# Redesigning a nanobody against S-formylglutathione hydrolase

The target was a eukaryotic S-formylglutathione hydrolase, an enzyme of formaldehyde detoxification. The sequence used may represent only one domain of the protein.

Target sequence: MYSYITKELPTLLNAQLPIAKDKYSIMGHSMGGHGALMLALKNPELYHSVSALAPASSTIRSSYGAKALQMYLGDDVAAWQAWDATELMLSKGPVSKYNILIDLGADDEFWHDDVQLHPEAFEAACNQVGQHLTFRAQDGYDHSWDFAATFMEDHIRHHVEALHSASS

The binder was a nanobody (VHH) of 118 residues, numbered here sequentially along the chain and not by an antibody scheme.

Starting nanobody sequence: QVQLVQSGGGLVQAGGSLRLSCAASVRLSSIDIMGWYRQAPGKQRELVADIFGKLPPDYADSGKGRFTISRDNAKNTVYLQMNRLKPEDTAVYYCHALLDFFIFRTAWGQGTQVTVSS

This is the structural model for those sequences.
């Protein structure tokens, strides 16, 4: 029993793949990728595996993310910590069953030009707490739909392999 | 395809004022964040001011108290009023829109030169 992710990824913030009763795999792109990381860290009993395509990695460090946090949570910065994947990794990680997979285009403008993604902060947090992370910077790719479509099969395989390991 | 068409700018003496305009090809209510960046020669592009929803406008320290961002929803236009201009404000000014926060879809205006002479 498995779910699938369509080529309409820009209309999906994240995808939850049911793999058993009340057990899921989760992945997402961009802000949906941030959501996938955040939900997997908040709910390790629900999610078996997690991956992200070009994710925002820290809403607090993102000028776009910080504005959203202020709009929905006000100026209570302590409350913001619970909605930032990097801060959640520092406070709740590691989750030993996860081998987190992140793919990010090496030419992604939100990594290098209009800096919003901050993957280095998440990577540093994983290193600090001992979380297994597979981080791949993909040459010749940006933030586009073509990037997400190109690496979707690898992410599906990641989740299938995690399922097979768990069933043993 | 969202277009951001800028107008205004030019040469002004220090202490003077300029008003930059940016007209969007869509309703401003459909844009998540809209505002202004600037880039001086040899420097990184930096935020000047922006507006996100109901939040108070956000201003960079370099222009705080001198610059005012505003919008006219009927004209789908965002303005940057720049007062007490300094030579340090000399830059190319870019209108910017975050059209969709969730997938980081953005648009940039063509840029307009502002030159402040002493």
């Amino acid at each position: 029993m498995y779910s699938y992710i369509t080529k309409e990824l820009p209309t999906l913030l994240n995808a939850q793949l049911p793999i058993a009763k009340d057990k899921y795999s989760i992945m997402g792109h961009s802000m949906g990728g941030h959501g996938a990381l955040m939900l997997a860290l908040k709910n390790p009993e629900l999610y078996h595996s997690v991956s992200a395509l070009a994710p925002a990695s820290s809403t607090i460090r993102s000028s776009y993310g910080a504005k959203a946090l202020q709009m929905y949570l006000g100026d209570d910065v302590a409350a913001w910590q619970a909605w930032d994947a990097t801060e959640l990794m520092l406070s709740k990680g590691p989750v030993s069953k996860y081998n987190i997979l992140i793919d990010l285009g090496a030419d992604d403008e939100f990594w290098h030009d209009d800096v919003q993604l901050h993957p280095e902060a998440f990577e540093a947090a994983c290193n600090q707490v001992g979380q297994h992370l597979t981080f791949r910077a993909q040459d010749g790719y940006d933030h586009s739909w073509d990037f997400a479509a190109t690496f979707m099969e690898d992410h599906i395989r990641h989740h299938v392999e995690a399922l097979h390991s768990a069933s043993s | 395809q969202v277009q951001l068409v800028q107008s205004g700018g030019g040469l002004v003496q220090a202490g003077g004022s300029l008003r930059l305009s940016c007209a969007a090809s869509v309703r401003l209510s459909s844009i998540d964040i809209m505002g202004w960046y600037r880039q001086a020669p040899g420097k990184q592009r930096e935020l000047v001011a922006d507006i996100f929803g109901k939040l108070p406008p956000d201003y960079a320290d370099s222009g705080k108290g001198r610059f005012t961002i505003s919008r006219d929803n009927a004209k789908n236009t965002v303005y940057l009023q720049m007062n007490r201009l300094k030579p340090e404000d000399t830059a190319v000014y870019y209108c910017h829109a975050l059209l969709d926060f969730f997938i980081f879809r953005t648009a940039w205006g063509q840029g307009t030169q502002v030159t402040v002479s002493s």

The site on the target was largely helical. One side offered Y64, G65, K67, A68 and M71, a mostly nonpolar stretch interrupted by a positive charge, while S30, M31, F110 and H143 made up much of the remainder. In the starting model, the nanobody's CDR2 loop gathered around target K67 and M71, and its CDR3 loop reached target M31, Y64 and F110.

All structures and all shifts in binding described here were computed, and none was checked by experiment. Each trial altered the nanobody and was compared with the parent sequence, meaning the best design up to that point.

## Trial 1: L55F

L55F left predicted binding essentially unchanged. The CDR2 leucine had rested against target Q70 and M71, whereas the phenylalanine lay against M71 and Y72. Nanobody F52 also reached target Y72 and nanobody F102 reached target L9, but the salt bridge from framework R45 to target D113 disappeared. The gains and losses may simply have cancelled. The starting design remained the parent sequence.

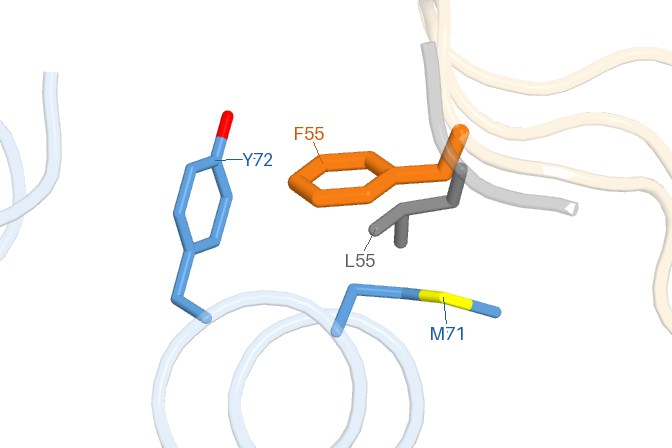
L55F beside target M71 and Y72, with the old binder laid onto the new pose, the old side chain in gray, the new one in orange and target residues in blue. In every panel, a dashed line is a polar contact in that particular model; the discussion ignores those that don't recur across predictions.

## Trial 2: L98F + F102Y

With L98F + F102Y, the modelled interface deteriorated sharply. In CDR3 of the parent, L98 had contacted target Y64, and the backbone of F102 had formed hydrogen bonds with target S30 and M31. The variant could not be placed reliably on the target. Both changes added bulk, which may have crowded the loop, but their effects could not be separated. Neither was kept.

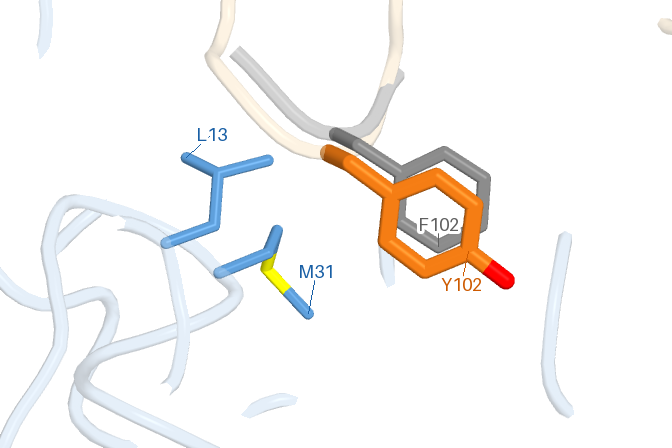
F102Y with target L13 and M31.

## Trial 3: D50L + F102E

D50L + F102E came out far behind in the prediction. D50, in CDR2, had formed a salt bridge with target K67, which leucine cannot do. Glutamate at 102 introduced a charge where the parent's loop had run alongside the nonpolar target M31. Either could have been costly, though no dependable model of the complex emerged to show which. The parent sequence was retained.

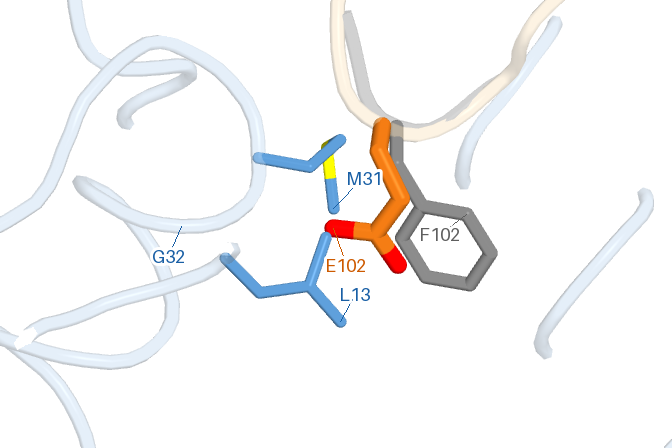
F102E near target L13, M31 and G32, with the variant laid onto the earlier design's pose.

## Trial 4: H96M + F104M

H96M + F104M was predicted to weaken binding greatly. Within CDR3, H96 had both touched target Y64 and hydrogen-bonded to it, while F104 had sat among target M31, A56, Y64, F110, Q116, L117 and H143. Methionine is a poor substitute for histidine as a hydrogen-bonding partner, and it is more flexible than either ring. The variant's position on the target was too uncertain to test these explanations, and the pair was discarded.

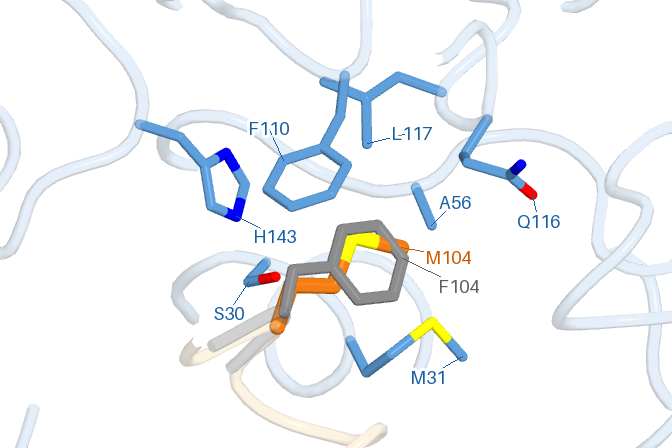
F104M among target S30, M31, A56, F110, Q116, L117 and H143.

## Trial 5: L55F + I103N

The modelled interface improved with L55F + I103N. As in trial 1, F55 lay against target M71 and Y72, nanobody F52 reached Y72, and the R45 salt bridge was lost. The new feature was in CDR3. I103 had only grazed target P10, S30 and H143, but N103 formed a hydrogen bond to target H29 and a backbone hydrogen bond to target H143.

Because L55F alone had been neutral on the same parent, the gain most likely came from I103N, whose small amide could engage polar groups that isoleucine could not. Both changes entered the parent sequence.

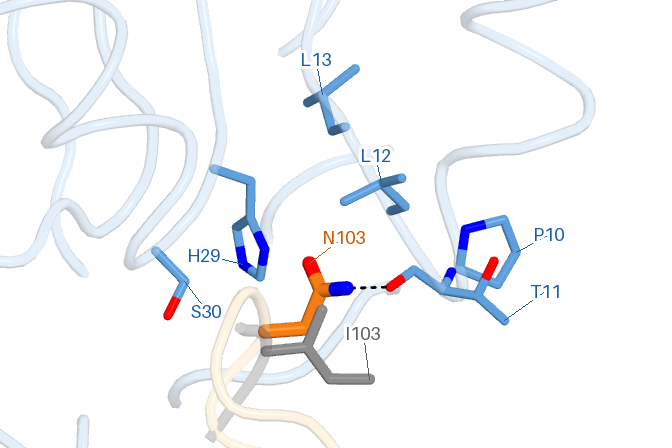
I103N with target P10, T11, L12, L13, H29 and S30.

## Trial 6: D50G + T106R

For D50G + T106R, the prediction was much poorer than for the parent. Glycine removed the side chain that had paired with target K67. In CDR3, a long, charged arginine replaced the compact threonine that had touched target F110. With no trustworthy binding arrangement to inspect, the loss could not be assigned to either change, and neither was carried forward.

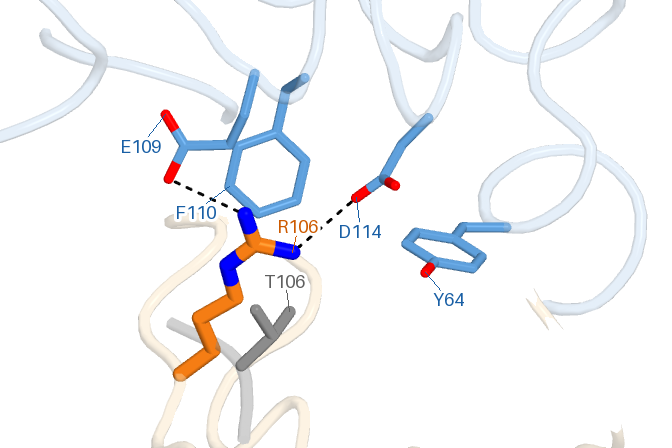
T106R near target Y64, E109, F110 and D114.

## Trial 7: D50Q + D100S

D50Q + D100S also fell far behind in the prediction, and its placement on the target was unresolved. Glutamine remained polar but lacked the charge needed for a salt bridge with target K67. D100, in CDR3, had made no consistent contact with the target, which made position 50 the likelier cause, although an effect of D100S on loop shape could not be excluded. The parent sequence stayed the same.

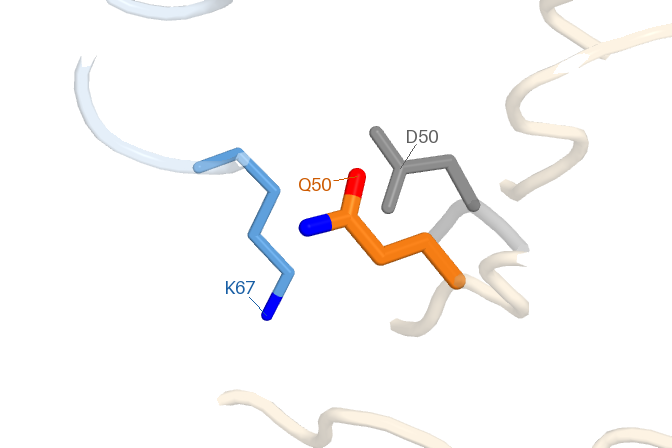
D50Q beside target K67.

## Trial 8: F102M

F102M was predicted to strengthen binding. In the current parent, F102 touched target M31 and shared a backbone-to-backbone hydrogen bond with it. M102 preserved both interactions and added a backbone hydrogen bond to target S30. A slimmer, flexible side chain may have let the loop settle more comfortably while keeping its nonpolar contact. F102M joined the parent sequence.

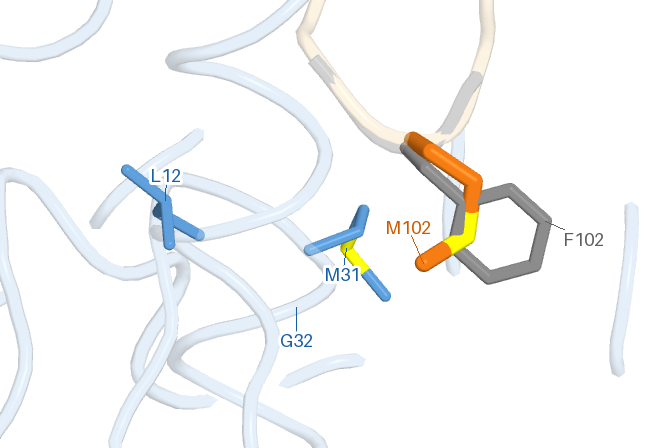
F102M with target L12, M31 and G32.

## Trial 9: I33D + F104I

I33D + F104I came out ahead in the prediction. In CDR1, I33 had leaned on target K67, whereas D33 only brushed it and formed no salt bridge. I104 kept contact with target M31, Y64 and F110 but gave up A56, Q116, L117 and H143.

The neighbouring CDR3 residues adjusted as well. M102 exchanged its backbone hydrogen bond to target S30 for one to target G32, while N103 took up a backbone bond to S30 and came to rest against target H29. The smaller residue at 104 may have allowed this closer fit, and D33 may have benefited from the lysine's nearby charge, but neither change was tested alone. Both were adopted into the parent sequence.

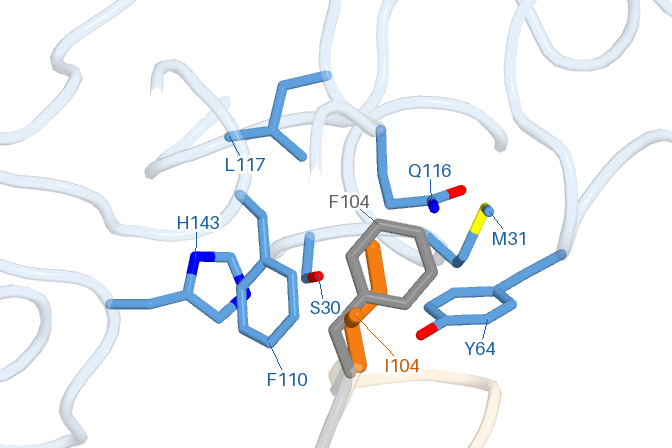
F104I among target S30, M31, Y64, F110, Q116, L117 and H143.

## Trial 10: F52G + T106L

F52G + T106L caused a large drop in predicted binding. The CDR2 ring of F52 had covered target K67, A68, M71 and Y72, a surface that glycine could not fill. T106 had fitted against target Y64 and F110, where leucine may have been too large. No reliable complex was obtained to distinguish these possibilities, and the changes were dropped.

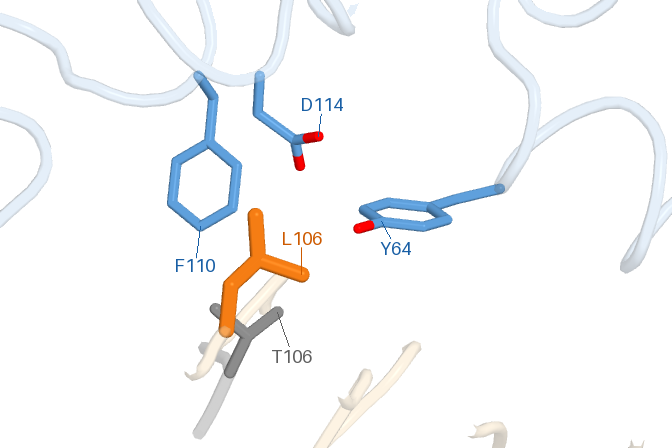
T106L near target Y64, F110 and D114.

## Trial 11: N103Y

The modelled interface deteriorated markedly with N103Y. Tyrosine retained the backbone hydrogen bonds to target S30 and H143 and the contact with target W145, but lost both the hydrogen bond and the close contact with target H29. Together with trial 5, this suggested that the position needed a small polar side chain able to meet H29, a role neither isoleucine nor tyrosine filled. The parent sequence kept N103.

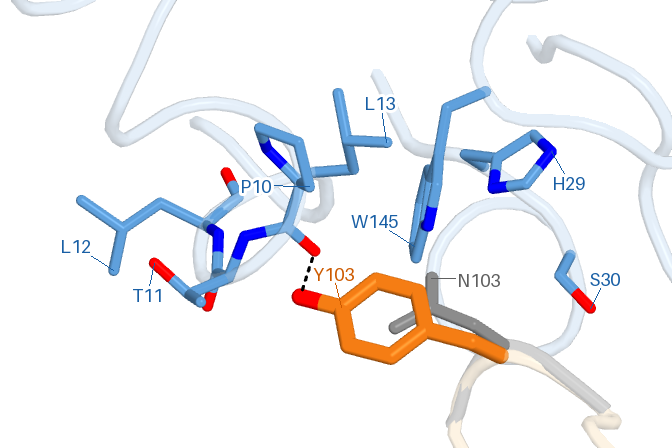
N103Y with target P10, T11, L12, L13, H29, S30 and W145.

## Trial 12: M102F

M102F, which restored the original residue, was predicted to weaken binding substantially. The phenylalanine kept the backbone hydrogen bonds to target M31 and G32 and still touched M31, while trading side contact with G32 for contact with target L13. So modest a difference did not explain the size of the loss. The result nevertheless agreed with trial 8 in favoring methionine, which stayed in the parent sequence.

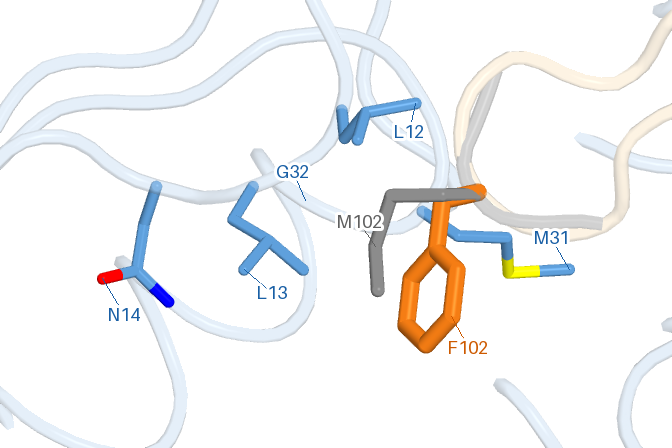
M102F with target L12, L13, N14, M31 and G32.

## Trial 13: F52M + F101I

F52M + F101I came out behind in the prediction. M52 held on to target K67 and M71 and gained Q70, but left A68 and Y72. In CDR3, F101 had spanned target M31, Y64, G65 and A68, whereas I101 shifted toward K67, A68 and M71.

Around target K67, nanobody D33 gained a salt bridge, D58 lost one, and D50 lost its close packing. Nanobody D32 reached target M71, while F55 parted from target Y72. The new contacts apparently did not compensate for the coverage that the aromatic rings had provided. The parent sequence was unchanged.

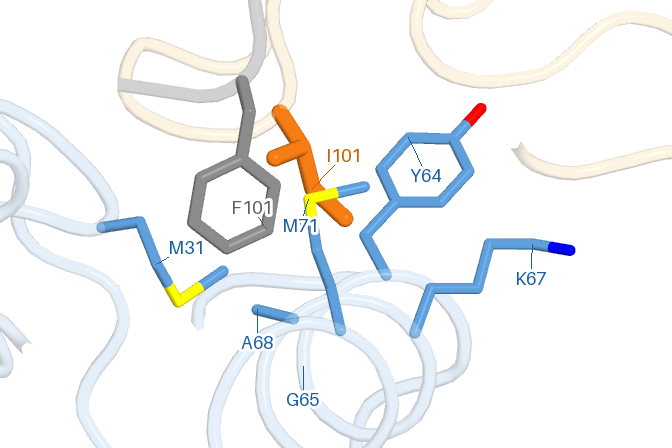
F101I with target M31, Y64, G65, K67, A68 and M71.

## Trial 14: F55Y + R105V

Predicted binding weakened with F55Y + R105V. Y55 contacted target M71 and Y72 just as F55 had, with no new hydrogen bond from its hydroxyl. In CDR3, R105 had only skimmed target W145, and V105 made no lasting contact. Elsewhere, nanobody D50 no longer pressed against target K67, and D58 lost touch with target M71. These small shifts did not identify the responsible change, and neither was kept.

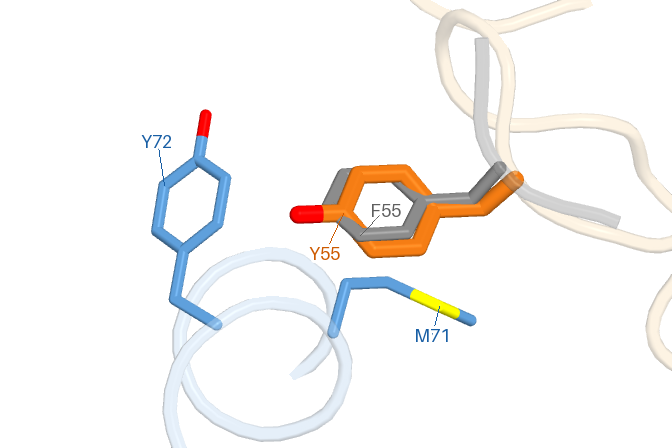
F55Y beside target M71 and Y72.

## Trial 15: D50Y

D50Y was predicted to weaken binding severely, leaving no well-defined complex. A bulky, neutral ring replaced the carboxylate that had paired with target K67. This single change showed that substitution at position 50 could by itself produce the kind of loss seen in the paired trials with leucine, glycine and glutamine. Those residues and tyrosine differ widely in size but all lack a negative charge, pointing to the salt bridge as the likely requirement. D50 was retained.

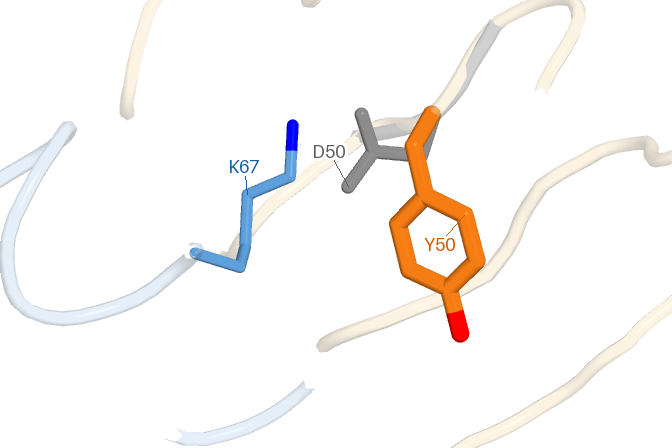
D50Y beside target K67, with the variant laid onto the earlier design's pose.

## Trial 16: F55P + F101W

With F55P + F101W, the modelled interface deteriorated greatly. Proline removed the ring that had met target M71 and Y72, and may also have distorted CDR2. Tryptophan demanded more room where F101 had fitted against target M31, Y64, G65 and A68. The variant's orientation on the target was uncertain, so both explanations remained tentative. The pair was not adopted.

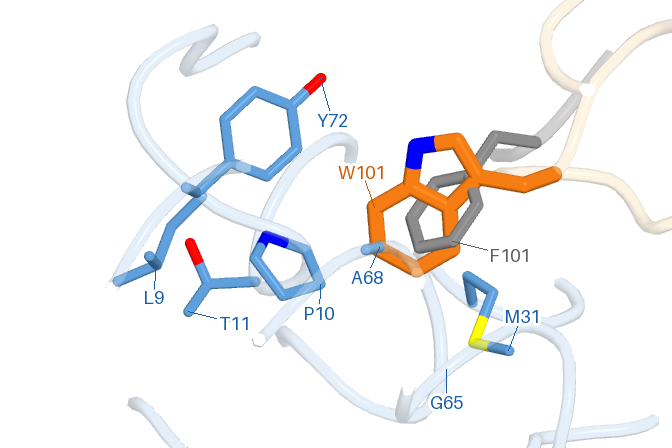
F101W with target L9, P10, T11, M31, G65, A68 and Y72.

## The resulting design and its interface

The best design was the parent sequence established in trial 9, carrying I33D + L55F + F102M + I103N + F104I. It came out far ahead of the starting nanobody in the prediction, and its interface was modelled with confidence.

Final nanobody sequence: QVQLVQSGGGLVQAGGSLRLSCAASVRLSSIDDMGWYRQAPGKQRELVADIFGKFPPDYADSGKGRFTISRDNAKNTVYLQMNRLKPEDTAVYYCHALLDFMNIRTAWGQGTQVTVSS

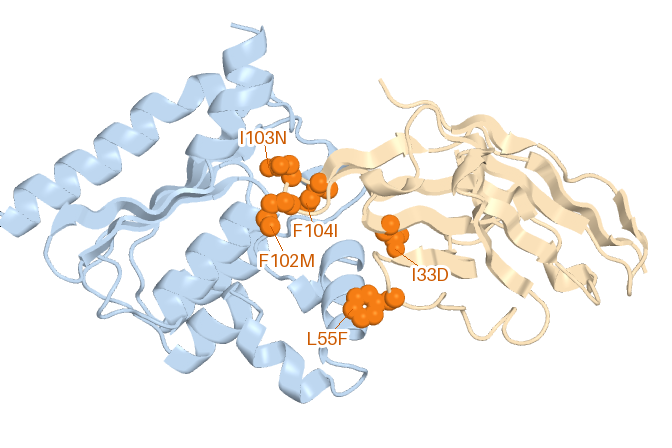
The whole final complex, with the target in pale blue, the binder in pale orange and the side chains that differ from the start as orange spheres.

On the CDR2 side, the predictions favored negative charge next to nonpolar cover. Nanobody D50 and D58 formed salt bridges with target K67, and every variant lacking D50 fared much worse. F52 and F55 covered target M71 and Y72, although leucine did about as well at 55 in the starting design.

In CDR3, the predictions favored a close fit over sheer size. Flexible M102 lay along target M31 and G32, and the small amide of N103 met target H29, with the backbone of these nanobody residues hydrogen-bonding to target S30, M31, G32 and H143. Around target M31, Y64 and F110, the preferred design used a hydrogen-bonding H96, an aromatic F101, nonpolar L98 and I104, and a compact T106, though evidence for these came only from paired changes. The clearest things to avoid, according to the predictions, were removing the charge at nanobody position 50 and placing an aromatic ring at 102 or 103.